User: A proline sits on an interface strand of my target, a putative exported protein from Cupriavidus, just after a run of histidines and valines. How does my minibinder meet it?

Target: MTAGTLPRTEAVKSMQMLGRFFLCFVTALKCQYSSAHEKREFNPIPMASAMVMTNNQMLEFNTAGFGKTNHHVVPLEIITNTSTHIKVGDYNFDGALDFCISYVDEGKRTYTINRIFIFSKSTMTFEEIFPNCGDEFINLKVDVARRRLISTYSLGNVAMRCSTKPRVKS

Starting binder: DPDIEIEFVDDDIIDVTITVPGDRSALSDALNDFLDAVKAQGYNYDILIFSSRRNRRRGTRTVRLRLRLSPQ

Here is the predicted structure of the unmutated complex.
Amino acid sequence: MTAGTLPRTEAVKSMQMLGRFFLCFVTALKCQYSSAHEKREFNPIPMASAMVMTNNQMLEFNTAGFGKTNHHVVPLEIITNTSTHIKVGDYNFDGALDFCISYVDEGKRTYTINRIFIFSKSTMTFEEIFPNCGDEFINLKVDVARRRLISTYSLGNVAMRCSTKPRVKS
Amino acid sequence: DPDIEIEFVDDDIIDVTITVPGDRSALSDALNDFLDAVKAQGYNYDILIFSSRRNRRRGTRTVRLRLRLSPQ
Repeated sequence: MTAGTLPRTEAVKSMQMLGRFFLCFVTALKCQYSSAHEKREFNPIPMASAMVMTNNQMLEFNTAGFGKTNHHVVPLEIITNTSTHIKVGDYNFDGALDFCISYVDEGKRTYTINRIFIFSKSTMTFEEIFPNCGDEFINLKVDVARRRLISTYSLGNVAMRCSTKPRVKS
Repeated sequence: DPDIEIEFVDDDIIDVTITVPGDRSALSDALNDFLDAVKAQGYNYDILIFSSRRNRRRGTRTVRLRLRLSPQ
């Protein structure tokens, strides 16, 4: 069966794509390969499944459960050749499993950047959360006893402690 | 509003360029809205090529991807 009409009339530049392939081929001999891809499969809740995959260019996650399936793609702006890791855990302390991706920032100071994605039962997918201070969770520590996410941020040249109480509901 | 350019590279392969003003969330939202629209038209997709970049002078973010489409 033929697929329906694709929007071919909206195409703008085939030559641009050929140029990108040619550049990729030429630079492939000198291309910086990303670290190995990482993939995790887990159940955020007993009746739902998730698959999370990442490299330096993108984060993908798929979820399935209760007659729903979702696929989501998050562009990552990681320019340097660094390893990206996936950790599964309960980051908002609601009993459902979430995930965190982490990588080392190679800037003036070496520190770990963490991006946290919380499972939402109402949407059957993950939503990114952010710290109360600064733009990113830096050097994340999970305080289970106090139900807090502990990170750092810079105020001038001084590293400061940030405590975030994550939202239970996405 | 996102700027979406689509080009057929082969009968079942398209190149998509999505440019938005704004932050990472705006880019991610536009990308996933587009992918949802592809599925709504009856296609599954495989991502063959993916890259993104930021234009600080124009205040825009761009993602480029190559998709192989298949009927559901």

Model: That proline is target Pro75, and binder Leu27, Leu31 and Phe50 rest against it. On the binder's helix, Ser28 and Asn32 hydrogen-bond to the backbone of target Val73. Binder Arg24 and Arg61 form salt bridges with target Glu136 and Glu77, respectively. All structures and binding effects here are computed predictions, not experimental measurements.

User: Each trial edits the best design so far, the incumbent. What does L65F do?

Model: L65F is predicted to strengthen binding, and it is carried forward. Neither leucine nor the larger phenylalanine keeps a target contact from this spot on the binder's fourth strand. The binder settles differently, but direct contacts do not explain the gain.

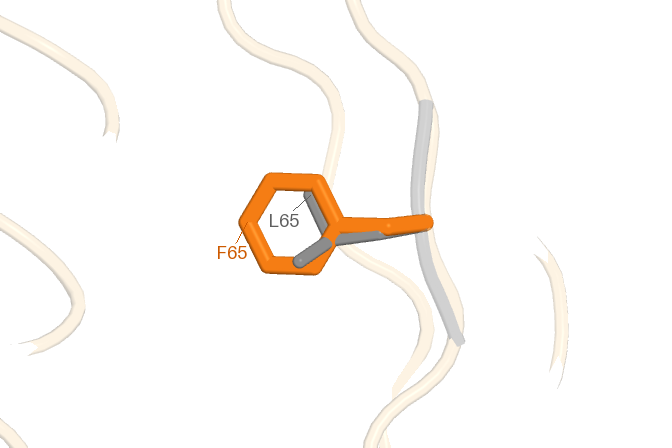
L65F, with the old binder laid onto the new pose, the old side chain gray and the new orange; target residues, blue in close-ups, are too distant to appear. These views use one predicted model apiece and draw its polar contacts as dashes; only those that persist from model to model count as bonds in the text.

User: What about D46K?

Model: Predicted binding is essentially unchanged by D46K, so the incumbent stays. The edit reverses a charge on the binder's third strand and the pose moves, but neither side chain engages the target steadily.

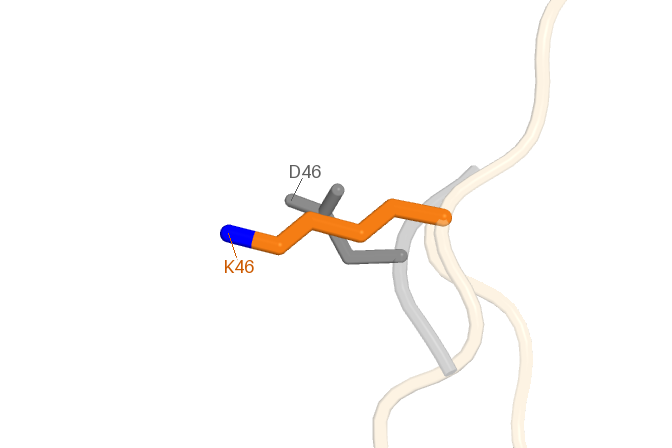
D46K, with no target residue near enough to draw.

User: How does I4V/F50Y fare?

Model: The pair is predicted to weaken binding greatly. Binder Ile4, on the first strand, has no lasting contact, while Phe50, on the third, lies against target Gln57, Met58, Val73 and Pro75. The variant cannot be placed reliably. Tyrosine's hydroxyl may suit this largely nonpolar patch poorly, but the edits are not tested separately.

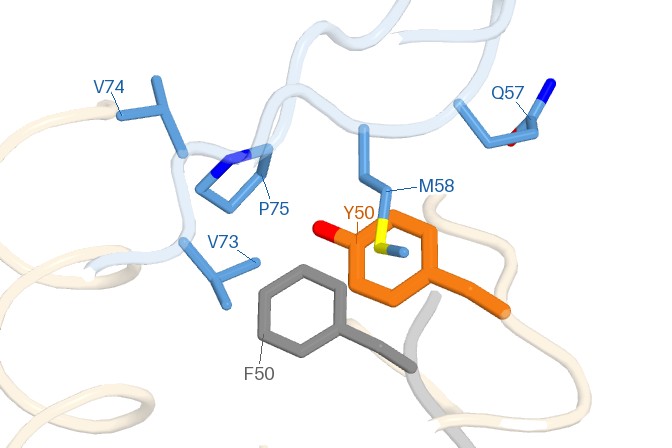
F50Y beside target Gln57, Met58, Val73, Val74 and Pro75.

User: And N32R, on the helix?

Model: N32R is predicted to weaken binding sharply. Binder Asn32 leans on target His72 and hydrogen-bonds to both that residue and the Val73 backbone, whereas arginine only grazes His72. In the altered pose, binder Ser28 also loses its backbone bond, and new packing by binder Ile47 and Arg61 does not compensate. Arginine probably cannot reproduce the short amide's bonding geometry.

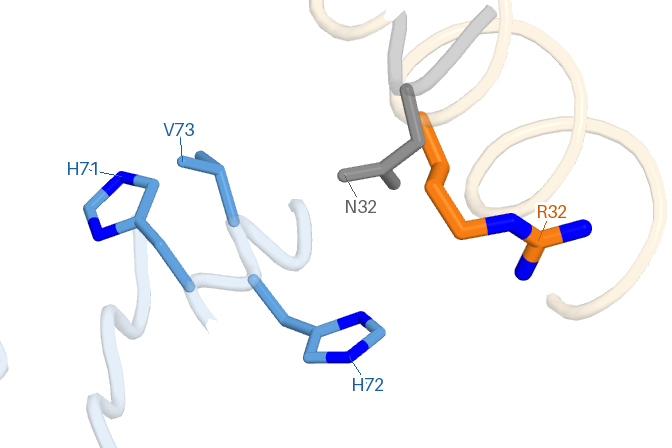
N32R beside target His71, His72 and Val73.

User: What does N32V do at the same position?

Model: It too is predicted to weaken binding greatly, and no dependable pose emerges. Valine is compact, but its side chain cannot make asparagine's hydrogen bonds to target His72 and Val73. Taken with arginine, this suggests that the position needs both short reach and suitable polar groups.

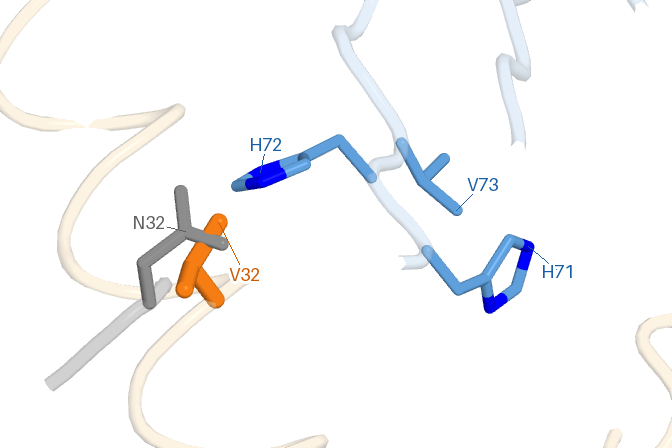
N32V with target His71, His72 and Val73.

User: What happens with Q41E/L69R?

Model: A large weakening of binding is predicted. On the binder's helix, Gln41 touches target Met15, a contact glutamate does not keep. On the fourth strand, Leu69 has no steady partner in the incumbent, while arginine reaches target Phe22. The pose changes, bringing binder Val63 onto target Pro75. New charges near nonpolar residues may be costly, though neither edit can be blamed alone.

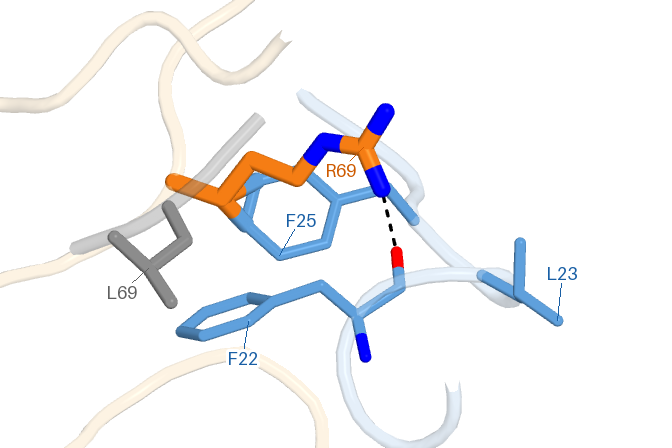
L69R near target Phe22, Leu23 and Phe25, with the old binder laid onto the new pose.

User: How about N55D?

Model: N55D leaves predicted binding about where it is and is not kept. Neither the amide nor the acid holds a target contact from the binder's third strand. A shift in pose brings binder Arg61 against target Glu77, without evident benefit.

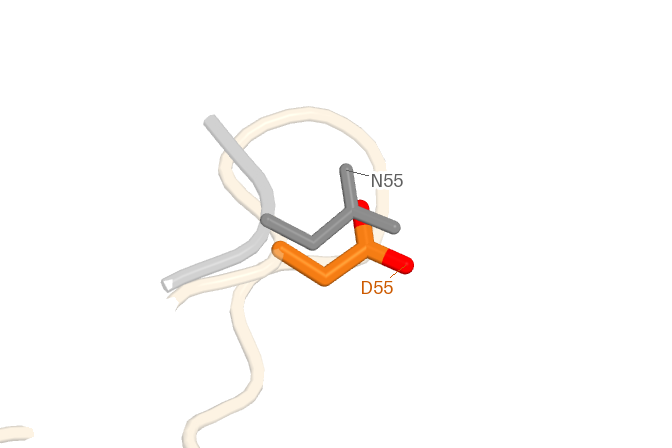
N55D, with no target residue within drawing distance.

User: What comes of L31R/L69M?

Model: Together they are predicted to weaken binding severely. Binder Leu31 extends from the helix onto target Val73 and Pro75, while Leu69 has no stable contact. The variant's position on the target is uncertain. Forcing a charge against that nonpolar surface is the likelier cause, although L31R is not isolated.

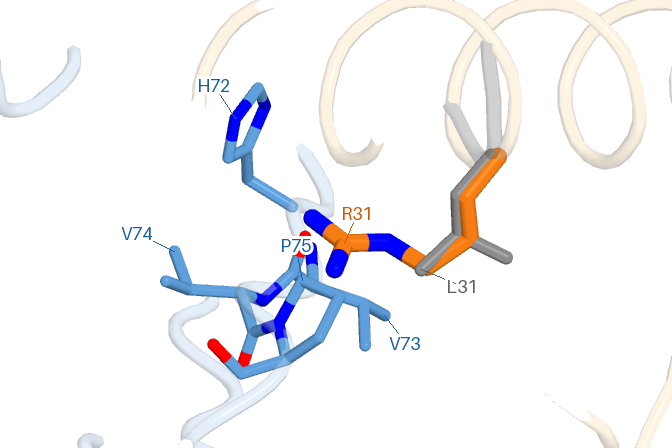
L31R near target His72, Val73, Val74 and Pro75, with the variant laid onto the earlier design's pose.

User: And L27I?

Model: No clear change in binding is predicted, so the incumbent keeps Leu27. Both isomers reach from the helix to target Pro75, which suggests that either branching pattern fits. The adjusted pose adds a hydrogen bond from the backbone of binder Ser52 to target Gln57 and sets binder Val63 against Pro75, with no net gain.

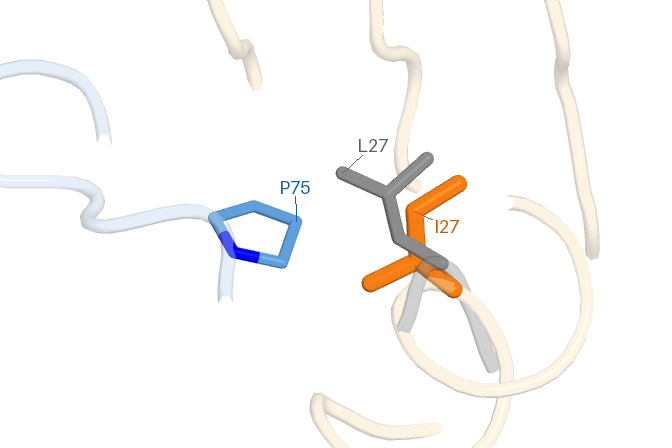
L27I beside target Pro75.

User: What does F50T do?

Model: F50T is predicted to weaken binding by a wide margin. Threonine retains phenylalanine's contacts with target Gln57 and Met58 but loses Val73 and Pro75. Binder Ile47, Arg61 and Val63 gain packing as the pose moves, yet this does not make up the loss. Threonine is probably too short and polar to span the patch.

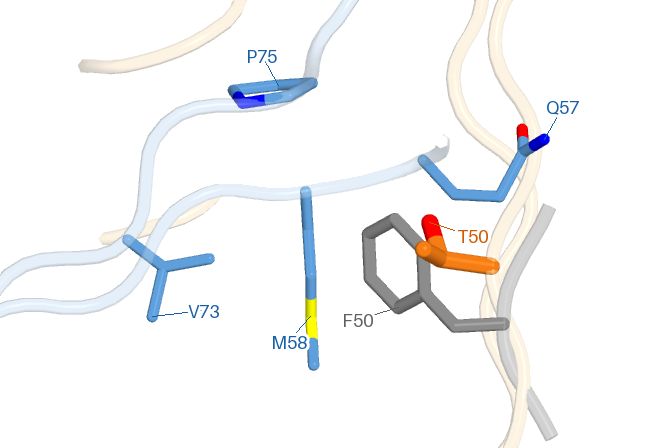
F50T with target Gln57, Met58, Val73 and Pro75.

User: How does Q41S/F50L fare?

Model: This pair is predicted to strengthen binding and gives the new incumbent, which also carries L65F. Binder Ser41 gives up glutamine's contact with target Met15 and only brushes Thr5. Binder Leu50 lets go of target Gln57 and Val73 but still spans Met58 and Pro75. In the new pose, binder Ile47 meets target Val73 and binder Val63 meets Pro75. Leucine may supply the nonpolar reach that threonine lacks, but the credit cannot be divided between the edits.

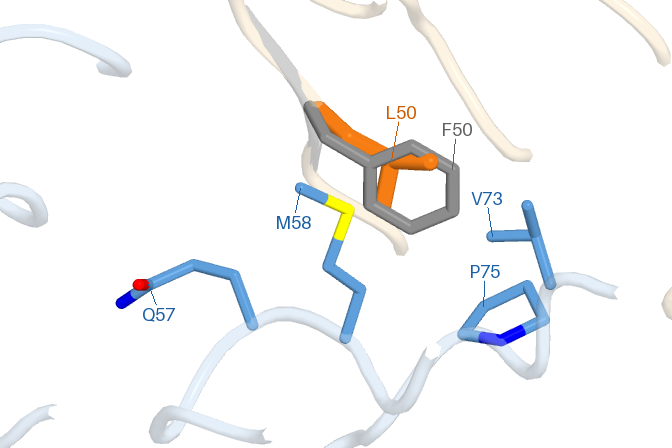
F50L near target Gln57, Met58, Val73 and Pro75, with the old binder laid onto the new pose.

User: What does D46K do on this incumbent?

Model: Predicted binding again holds roughly level, and Asp46 stays. The pose moves, but neither aspartate nor lysine finds a lasting target partner, so the sign of this binder charge appears to matter little.

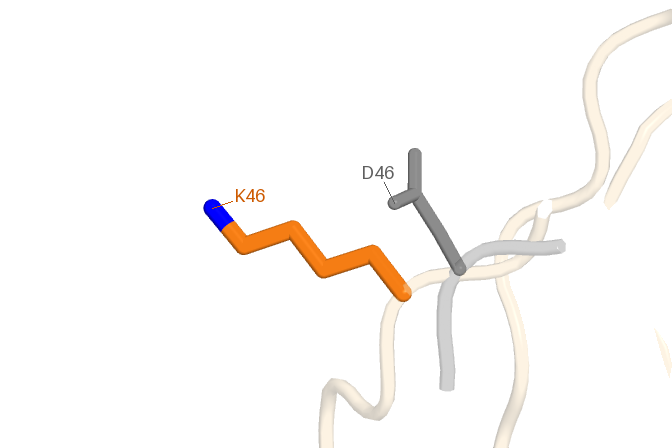
D46K, with the target too far away to be drawn.

User: What about S28T?

Model: S28T is predicted to strengthen binding and joins the incumbent. Binder Ser28 hydrogen-bonds to the backbone of target Val73; in a shifted pose, threonine instead nestles against Val74 and Pro75. Its extra methyl group plausibly gains more from this nonpolar surface than serine's bond provides.

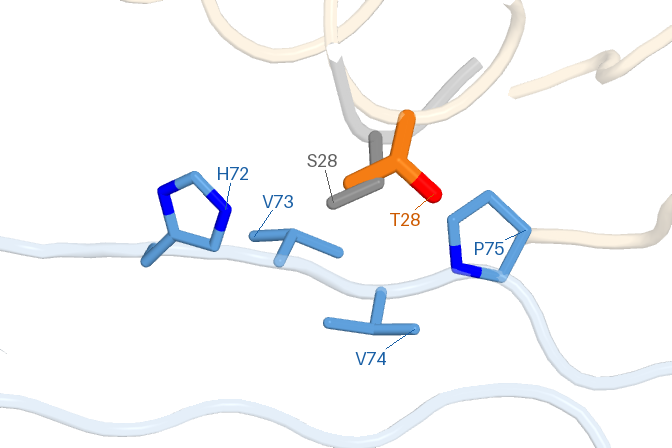
S28T beside target His72, Val73, Val74 and Pro75.

User: And D10A/S41A?

Model: These edits are predicted to weaken binding. Position 10, on the binder's first strand, has no steady contact either way. Binder Ser41 touches target Gln16 in the current incumbent, and alanine loses that contact. The pose also changes: binder Leu50 leaves target Met58 and Pro75, and binder Ser52 loses its hydrogen bond to the target Leu76 backbone, while binder Ile49 picks up Gln57 and Met58. That rearrangement may explain the loss, but either edit could cause it.

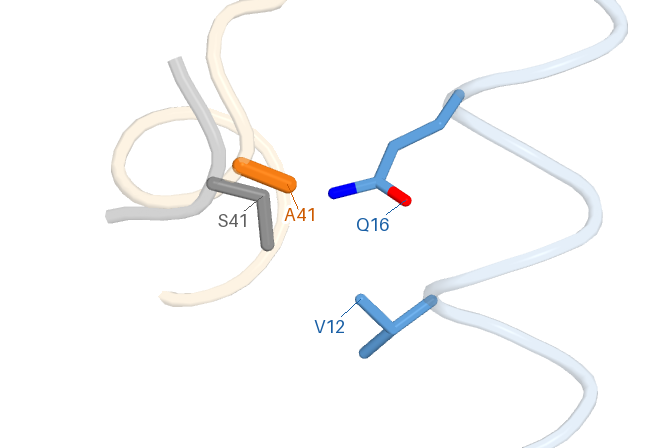
S41A with target Val12 and Gln16.

User: What happens with L27F?

Model: Binding is predicted to weaken with L27F. Phenylalanine still meets target Pro75, but binder Val63 loses its hold on that proline as the pose moves, while binder Arg61 gains packing with target Glu77. Since isoleucine is tolerated here, the ring may simply be too bulky.

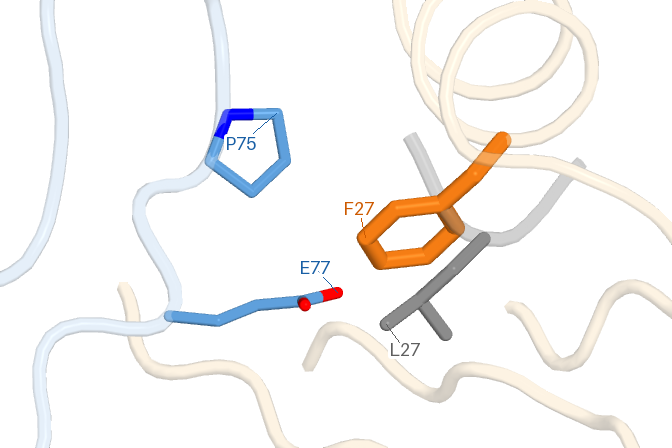
L27F beside target Pro75 and Glu77.

User: How about A30P/Y43K?

Model: The combination is predicted to weaken binding drastically. Binder Ala30, in the helix, has no persistent target contact, and Tyr43, on the third strand, only skims target Met15. The variant has no trustworthy placement, so contacts explain little. Proline may disrupt the helix that carries much of the interface, though the lysine could also contribute.

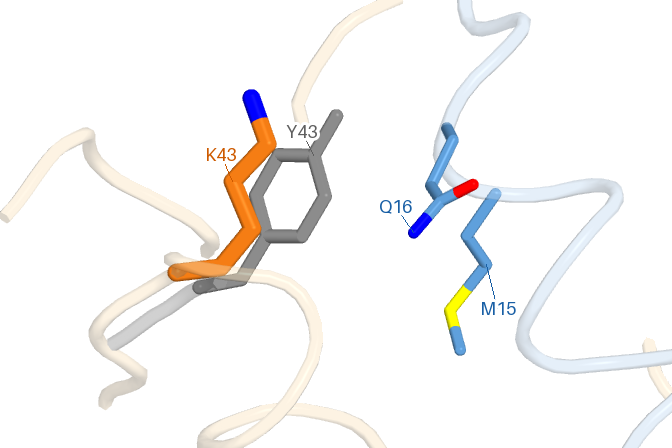
Y43K near target Met15 and Gln16, with the variant laid onto the earlier design's pose.

User: Which design is best overall?

Model: It is the one carrying S28T/Q41S/F50L/L65F. Together these edits are predicted to strengthen binding greatly over the start, and the interface is modelled with confidence.

Final binder: DPDIEIEFVDDDIIDVTITVPGDRSALTDALNDFLDAVKASGYNYDILILSSRRNRRRGTRTVRFRLRLSPQ

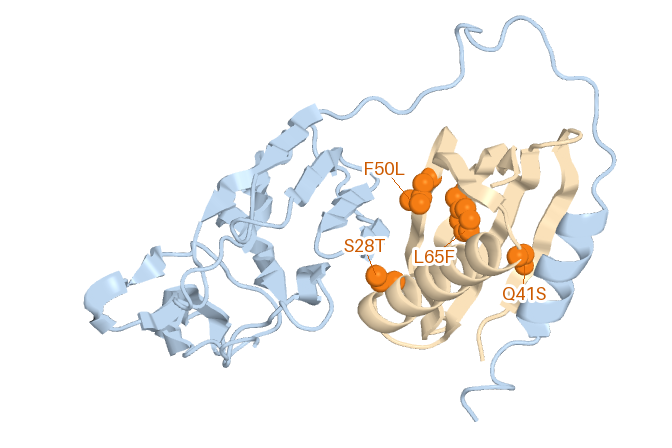
The whole final complex, with the target pale blue, the binder pale orange and side chains that differ from the start as orange spheres.

User: What does this target want from a binder?

Model: The predictions favor medium-sized, largely nonpolar side chains around target Met58, Val73, Val74 and Pro75. On the binder, that means leucine or isoleucine at 27, threonine at 28 and leucine at 31 and 50, supported by Leu35, Ile47 and Val63. They also favor asparagine at binder position 32, whose short amide bonds to target His72 and the Val73 backbone.

Around that core are modelled contacts that no trial tests on their own. Binder Tyr45 hydrogen-bonds to target His71, and binder Ser52 to the Leu76 backbone. Binder Arg24 pairs with target Glu128 and Glu136 despite the nearby target Arg115, and binder Arg61 pairs with Glu77. Binder Ile4, Ile6, Ile14, Val38 and Ser41 line the target's helical residues from Arg8 to Gln16.

The predictions argue against arginine or valine at binder position 32, threonine at 50 and phenylalanine at 27. Less directly, since the edits come in pairs, they caution against a charge at 31, tyrosine at 50 and proline within the helix. Away from the contacts, they tolerate the charge changes at 46 and 55 and favor phenylalanine at 65.